Side-chain edits in a minibinder designed against translation initiation factor IF-1

The target is bacterial translation initiation factor IF-1.

Target sequence: MANNPLTEANGVVTEALPNTQFRVKLEDGREILAHLGGKMRLYHIKVMPGDNVRLQLSPYDDKGRITFRLK

Starting sequence of the 80-residue binder: SEEEELLDELNPRFVAMYLKIGYQFLKKGMISLEDLREQLAWFRDEAKRMLKEEPEEFKAAMAESGLSDEDWAEIFALLD

Predicted complex (target, then binder):
Amino acid sequence: MANNPLTEANGVVTEALPNTQFRVKLEDGREILAHLGGKMRLYHIKVMPGDNVRLQLSPYDDKGRITFRLK
Amino acid sequence: SEEEELLDELNPRFVAMYLKIGYQFLKKGMISLEDLREQLAWFRDEAKRMLKEEPEEFKAAMAESGLSDEDWAEIFALLD
Repeated sequence: MANNPLTEANGVVTEALPNTQFRVKLEDGREILAHLGGKMRLYHIKVMPGDNVRLQLSPYDDKGRITFRLK
Repeated sequence: SEEEELLDELNPRFVAMYLKIGYQFLKKGMISLEDLREQLAWFRDEAKRMLKEEPEEFKAAMAESGLSDEDWAEIFALLD
């Protein structure tokens, strides 16, 4: 875990879930569970279904961390 | 955990990568400058701190990014 690089991905948010979690469909077709990165939460960056987002993915599970909100 | 993710964001390489990726999105027209400034404000401030306090480590991260010195000057100018 500590020595593995995070995988970067883009996707579109398909569903907003409780506790600032989101379902995101990646460009490769996978749909994963993601949460807002801590800095986005601190600065109140809002993410909605339909938004394009950048994510960091764990190499060991199908979860991600949203790092950018895109147009 | 969120705290572990925040600690990773303090890594000079991660800070440089974040700034680079945001800059690339701006050049592709995928984010507005206003949105980019909002979303990168913390990383801009952290990069400035690192350049004052740990310049060799952060400059190495900038060099590893693959962007030119001119690109980096533009990033800091745009976020300033």

All structures, and all gains, losses and ties in binding, are computational estimates rather than measurements.

The first candidate combines Phe25Leu and Gln39Phe. In binder helix 2, Phe25 rests against target Arg54, Phe68 and Leu70; in helix 3, Gln39 meets target Ile45 and Arg69 and hydrogen-bonds to the Arg69 backbone. In this variant, the binder's predicted hold on the target is weaker. No reliable complex emerges, so neither edit can be singled out, although a phenylalanine side chain cannot replace glutamine's hydrogen bond. The starting design remains the baseline.

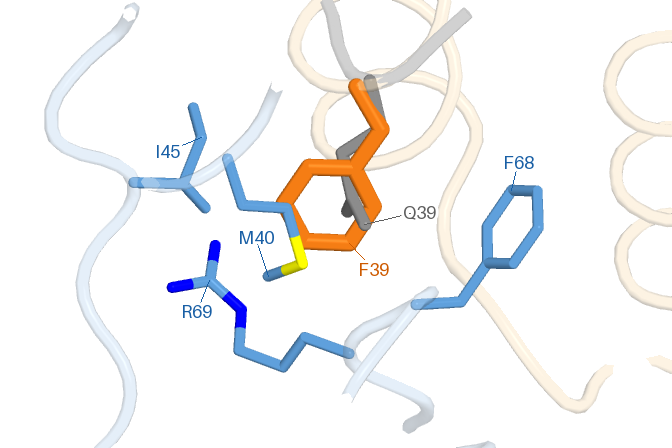
Gln39Phe with target Met40, Ile45, Phe68 and Arg69, showing the old side chain in gray, the new one in orange and target residues in blue. The close-ups each come from a single predicted structure, whose polar contacts are dashed; the discussion ignores those that don't recur across predictions.

Glu5Tyr replaces a helix 1 glutamate that hydrogen-bonds to target His35 and forms a salt bridge with Arg65. Relative to the baseline, the edit seems to leave predicted complex formation unaffected, and it is not retained. The tyrosine lies against Arg65 without either polar interaction, suggesting that those interactions add little net stability.

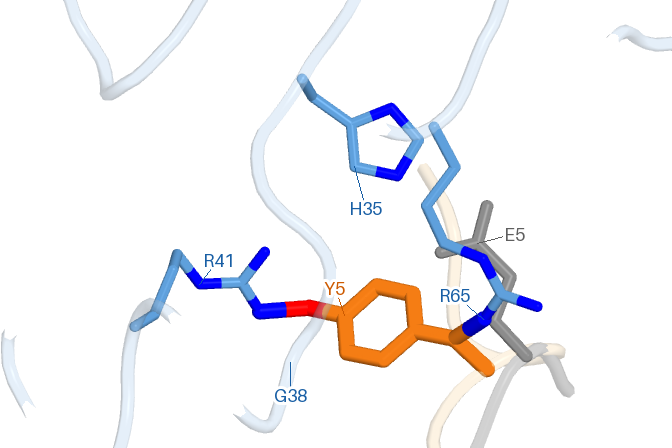
Glu5Tyr with target His35, Gly38, Arg41 and Arg65.

Tyr18Met changes a helix 2 residue that contacts target Thr67 and Phe68 and hydrogen-bonds to the Thr67 backbone. This variant is predicted to bind far better and becomes the baseline. Methionine keeps both neighbors without the hydrogen bond, while binder Glu9 gains hydrogen bonds to the backbone of target Gly38 and Lys39. A slimmer, flexible nonpolar side chain may fit here more easily, letting helix 1 settle against the target.

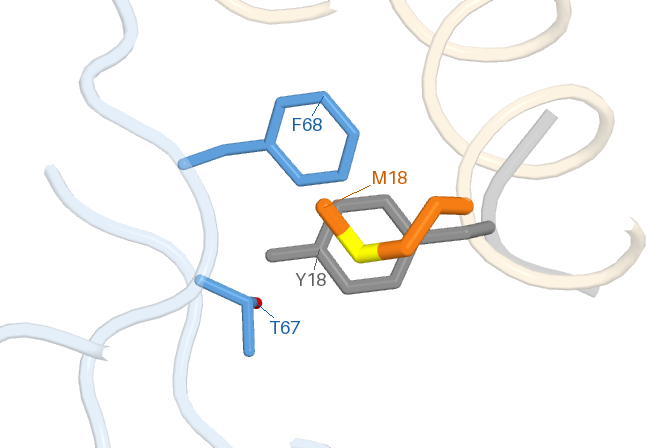
Tyr18Met beside target Thr67 and Phe68.

The next candidate carries Phe25Leu alone, replacing the ring that lies against target Arg54, Phe68 and Leu70. The binder's computed hold is stronger, and the edit is carried forward. Leucine reaches the same residues; elsewhere, binder Ile21 gains contact with target Glu8, and binder Asp35 loses its salt bridge to target Arg69. The smaller hydrophobic group probably seats helix 2 better. This points to Gln39Phe as the liability in the first candidate, although the baseline has since changed.

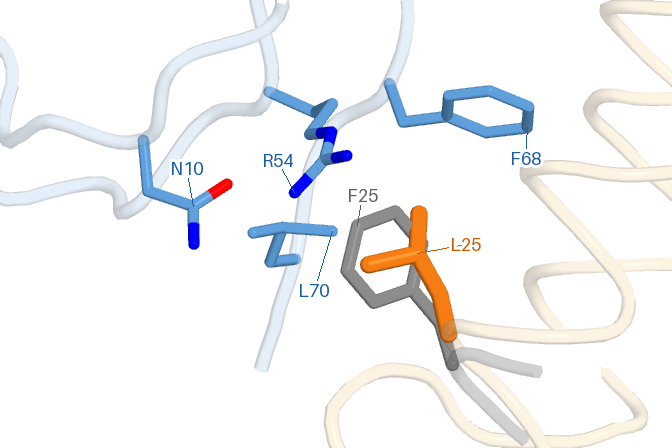
Phe25Leu with target Asn10, Arg54, Phe68 and Leu70.

Met18Val and Ile31Gln are applied together. Binder Met18 sits against target Thr67 and Phe68, while Ile31, in a binder loop, only grazes target Phe68, Arg69 and Lys71. Relative to the baseline, the pair is predicted to disfavor complex formation strongly and is rejected. The modelled placement is too uncertain to interpret. Valine's short reach and low helix propensity could be responsible, as could a polar group at position 31.

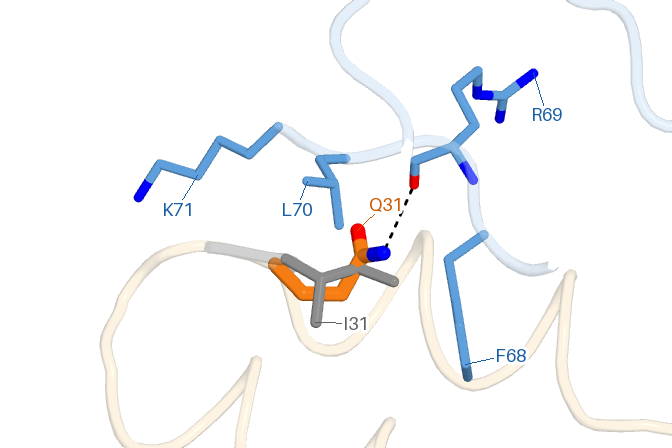
Ile31Gln with target Phe68, Arg69, Leu70 and Lys71.

Another candidate pairs Leu10Asn with Gly29Asn. Binder Leu10, in helix 1, has no persistent target contact, and the loop residue Gly29 hydrogen-bonds through its backbone to target Lys71. The variant is kept as the new baseline, with better predicted binding. Binder Asn10 hydrogen-bonds to target Lys39, and Asn29 to target Lys71; binder Leu6 also gains side-chain contact and a backbone hydrogen bond with Lys39. Amides plausibly suit these lysines, but the gain cannot be assigned to either edit.

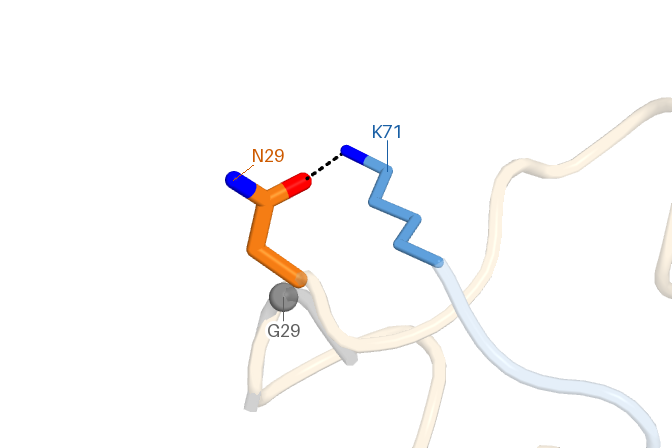
Gly29Asn beside target Lys71.

Asn10Glu puts an acid in place of the amide that hydrogen-bonds to target Lys39. The binder's modelled hold is essentially unchanged, so asparagine stays. Glutamate forms a salt bridge with the lysine, but binder Leu6 loses its backbone hydrogen bond to it. That loss, or the cost of removing water from the charges, may offset the new attraction.

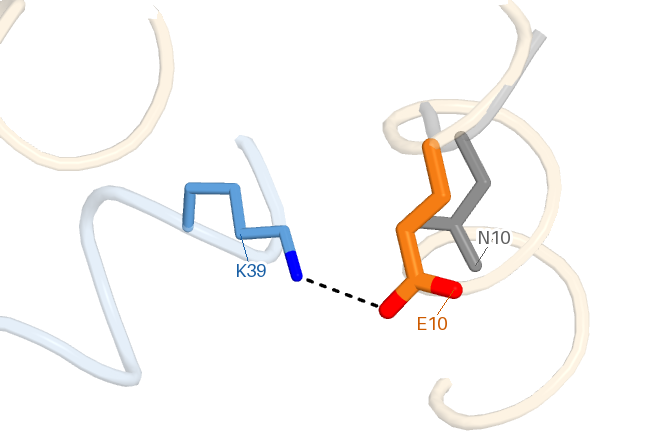
Asn10Glu beside target Lys39.

Ile31Val shortens the loop residue that brushes target Phe68, Arg69 and Lys71. Compared with the baseline, the edit appears neutral for computed complex formation and is set aside. Valine remains in marginal contact with Arg69 and Lys71, suggesting that isoleucine's extra carbon contributes little.

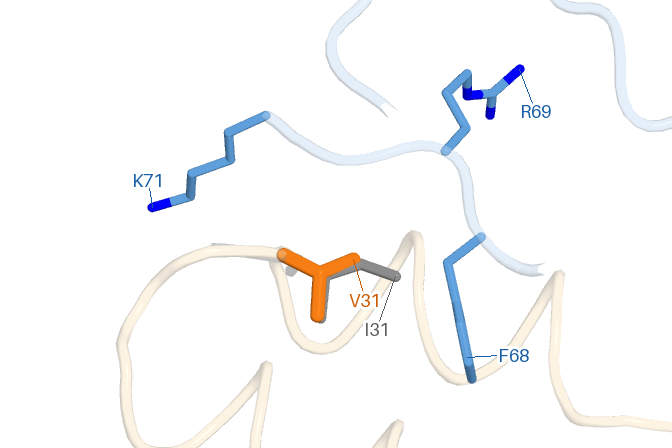
Ile31Val with target Phe68, Arg69 and Lys71.

Glu5His is combined with Ile21Leu. Binder Glu5 now hydrogen-bonds to target His35 and the Gly38 backbone and pairs with Arg65, while Ile21, in helix 2, fits against target Glu8, Arg54 and Phe68. This variant is dropped, with worse predicted binding. Histidine hydrogen-bonds to His35 and Arg65, but leucine retains only Phe68, and binder Leu6 and Met17 lose side-chain contact with target Lys39 and Gln56, respectively. A poorer fit at position 21 is plausible, though this pair does not separate the edits.

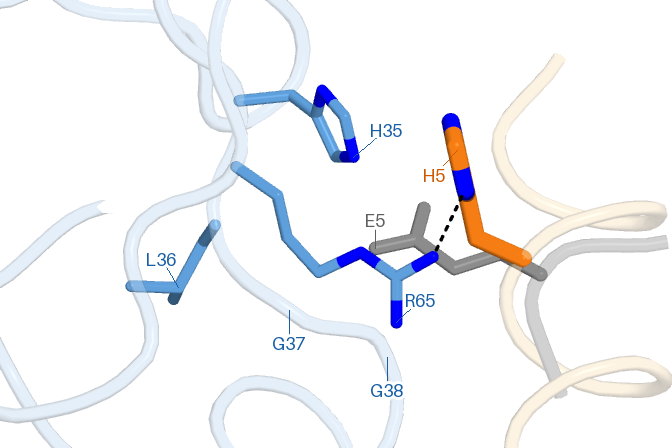
Glu5His with target His35, Leu36, Gly37, Gly38 and Arg65.

Asp8Asn and Met18Arg alter a helix 1 aspartate, which forms a salt bridge with target Arg65, and the methionine beside target Thr67 and Phe68. The binder's expected hold is weaker, and the baseline stands. Asn8 merely skims target Asn3. Arg18 keeps methionine's neighbors but brings positive charge near Arg65, and binder Glu9 loses contact with target Gly38. Both edits probably make the binder less electrostatically compatible with Arg65.

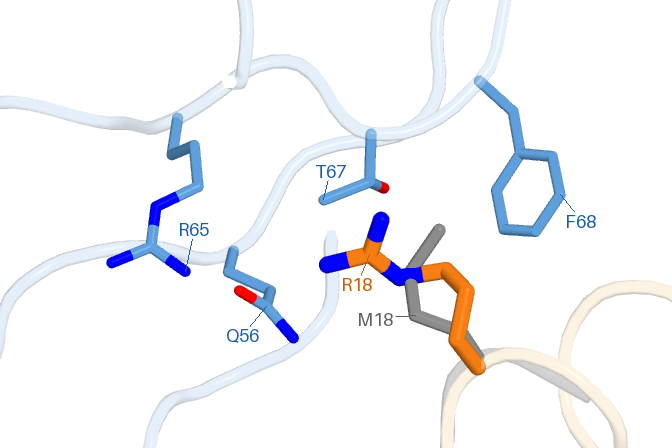
Met18Arg with target Gln56, Arg65, Thr67 and Phe68.

Met18Arg is next applied alone, at the same contact with target Thr67 and Phe68. Relative to the baseline, it seems to disfavor modelled complex formation and is not adopted. The arginine again approaches target Arg65, binder Glu9 again separates from target Gly38, and binder Phe14 loses contact with Arg65. This edit is therefore sufficient for a predicted loss, likely through repulsion between like charges.

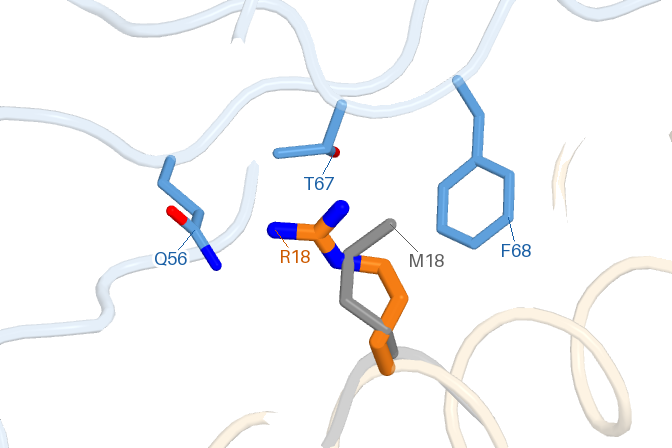
Met18Arg with target Gln56, Thr67 and Phe68.

Asn10Gln lengthens the helix 1 amide that hydrogen-bonds to target Lys39. The variant brings neither gain nor loss in predicted binding, and asparagine remains. Glutamine makes only glancing contact with the lysine. Since asparagine, glutamate and glutamine perform similarly, a direct bond from this position appears dispensable.

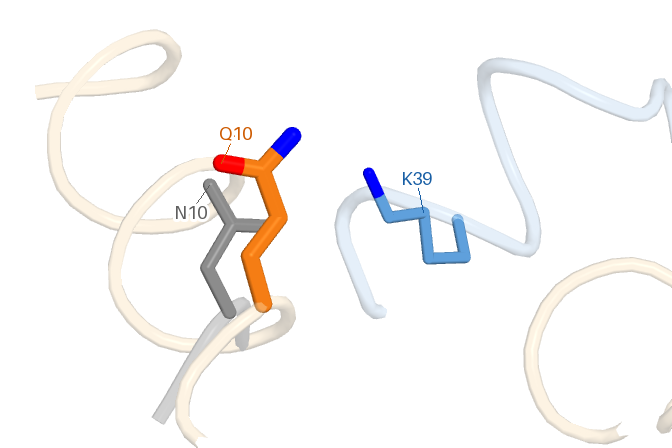
Asn10Gln beside target Lys39.

Leu6Tyr and Glu9Gln both fall in helix 1. Binder Leu6 lies against target Gly38, Lys39 and Leu42; binder Glu9 hydrogen-bonds to the backbone of Gly38 and Lys39 and forms salt bridges with Lys39 and target Arg65. In this variant, the predicted hold is far weaker, and neither edit is retained. The binder shifts on the target, neither new residue makes lasting contact, and binder Glu5 loses its salt bridge to Arg65. The bulkier ring, the missing charge or both may dislodge the helix.

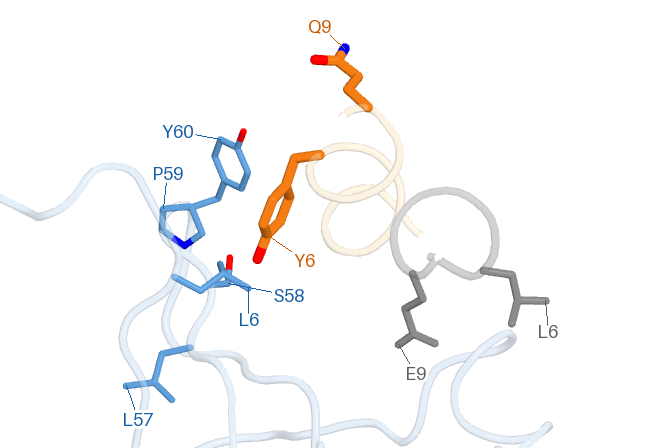
Glu9Gln and Leu6Tyr, with the old binder superimposed on the new pose, alongside target Leu6, Leu57, Ser58, Pro59 and Tyr60.

Glu5His alone replaces the glutamate that engages target His35, Gly38 and Arg65. Against the baseline, it appears to leave predicted complex formation unaffected, and glutamate is kept. Histidine here has only faint contact with target His35 and Arg41. As with tyrosine, the position seems tolerant, which implicates Ile21Leu in the loss seen when the two edits are combined.

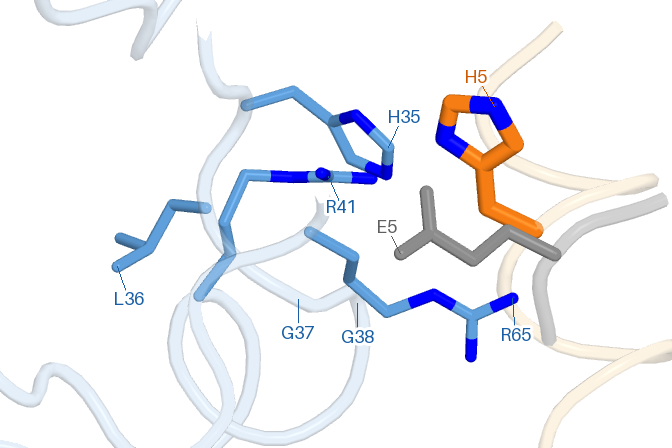
Glu5His with target His35, Leu36, Gly37, Gly38, Arg41 and Arg65.

Leu6Asp and Phe43Glu introduce acids where binder Leu6 meets target Gly38, Lys39 and Leu42 and where Phe43, in helix 3, leans on Lys39. The variant is discarded, as it is computed to bind worse. Glu43 forms a salt bridge with Lys39, but Asp6 only brushes target Arg65, and binder Glu5 and Asp8 lose their salt bridges to that arginine. Lost nonpolar contact and added charge on an already acidic helix may outweigh the new ion pair, although the edits' separate effects are unknown.

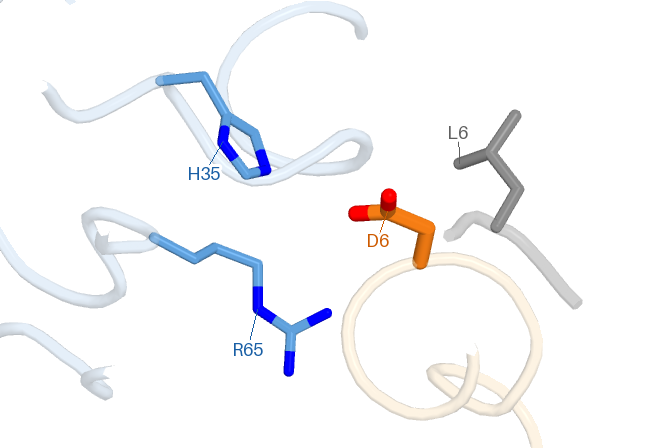
Leu6Asp, with the old binder superimposed on the new pose, near target His35 and Arg65.

Trp42Phe changes the helix 3 aromatic residue that rests against target Lys39 and Tyr43. The binder's predicted hold is about the same, and tryptophan stays. Phenylalanine preserves both contacts, although binder Leu36 loses touch with target Phe68. The smaller ring apparently covers this patch adequately.

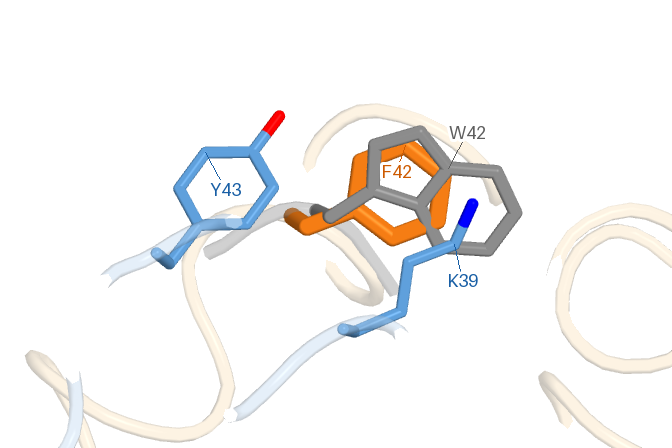
Trp42Phe with target Lys39 and Tyr43.

Glu9Leu replaces the helix 1 carboxylate that bonds to the backbone of target Gly38 and Lys39 and pairs with the charges of Lys39 and Arg65. Relative to the baseline, the edit is predicted to disfavor complex formation strongly and is rejected. Leucine touches only Lys39, while binder Glu5 loses its polar interactions with target His35 and Arg65. A nonpolar side chain can neither accept hydrogen bonds nor balance positive charge, so Glu9 likely anchors this part of helix 1.

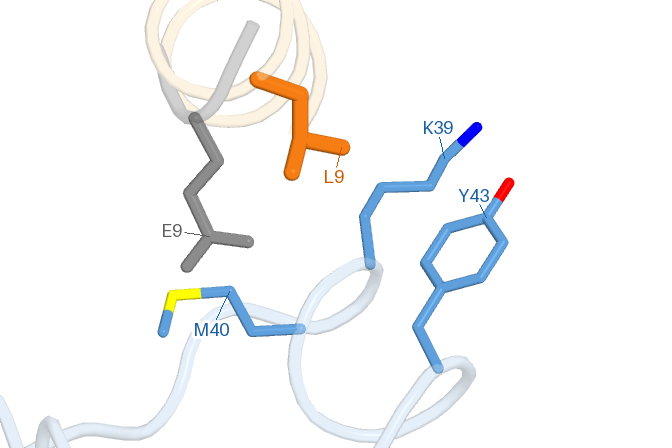
Glu9Leu, with the old binder superimposed on the new pose, alongside target Lys39, Met40 and Tyr43.

Ser32Glu alters a binder loop residue in slight contact with target Lys71. The variant shows no clear gain or loss in expected binding and is not carried forward. Glutamate lies along Lys71 and forms a salt bridge, and binder Asn29 gains a backbone hydrogen bond to the same lysine. The added contacts do not explain the tie, though water may compete effectively for a residue at the end of the target chain.

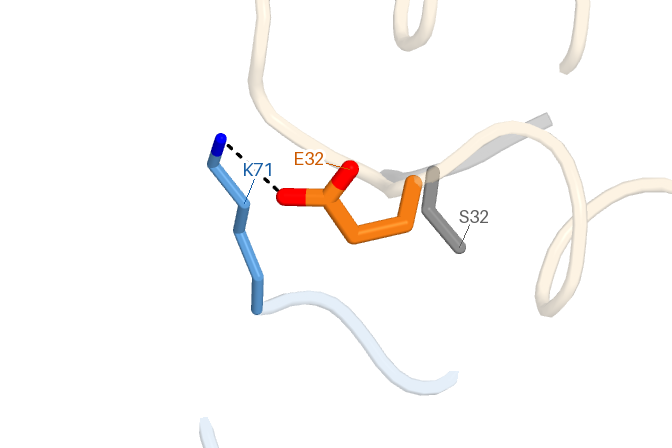
Ser32Glu beside target Lys71.

The best design overall carries Leu10Asn, Tyr18Met, Phe25Leu and Gly29Asn. It is predicted to bind far better than the starting design, and its interface is modelled with confidence.

Final sequence: SEEEELLDENNPRFVAMMLKIGYQLLKKNMISLEDLREQLAWFRDEAKRMLKEEPEEFKAAMAESGLSDEDWAEIFALLD

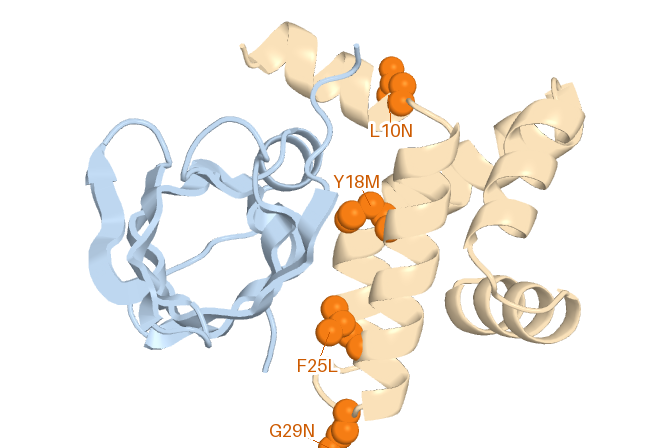
The whole final complex, with the target in pale blue, the binder in pale orange and side chains that differ from the start as orange spheres.

Around target Phe68, the predictions favor medium-sized nonpolar side chains on binder helix 2. Methionine is strongly preferred to tyrosine at position 18, and leucine is preferred to phenylalanine at 25; the case for isoleucine over leucine at 21 is indirect. On helix 1, they favor glutamate at 9, which complements both the backbone of target Gly38 and Lys39 and the charges of Lys39 and Arg65. Paired edits give more tentative support to binder Leu6 beside it, and to binder Gln39 at the backbone of target Arg69.

Asparagines at binder positions 10 and 29, facing target Lys39 and Lys71, are favored as a pair, with glutamate or glutamine serving about as well at 10. Position 42 accepts tryptophan or phenylalanine, position 31 isoleucine or valine, and position 5 glutamate, tyrosine or histidine. The predictions argue against a nonpolar replacement for binder Glu9 and against positive charge at position 18, near target Arg65. They also disfavor valine at 18 combined with glutamine at 31. New salt bridges from positions 10 and 32 bring no predicted benefit, so this target appears to reward a well-fitted nonpolar surface and a precisely placed acid more than additional charge pairs.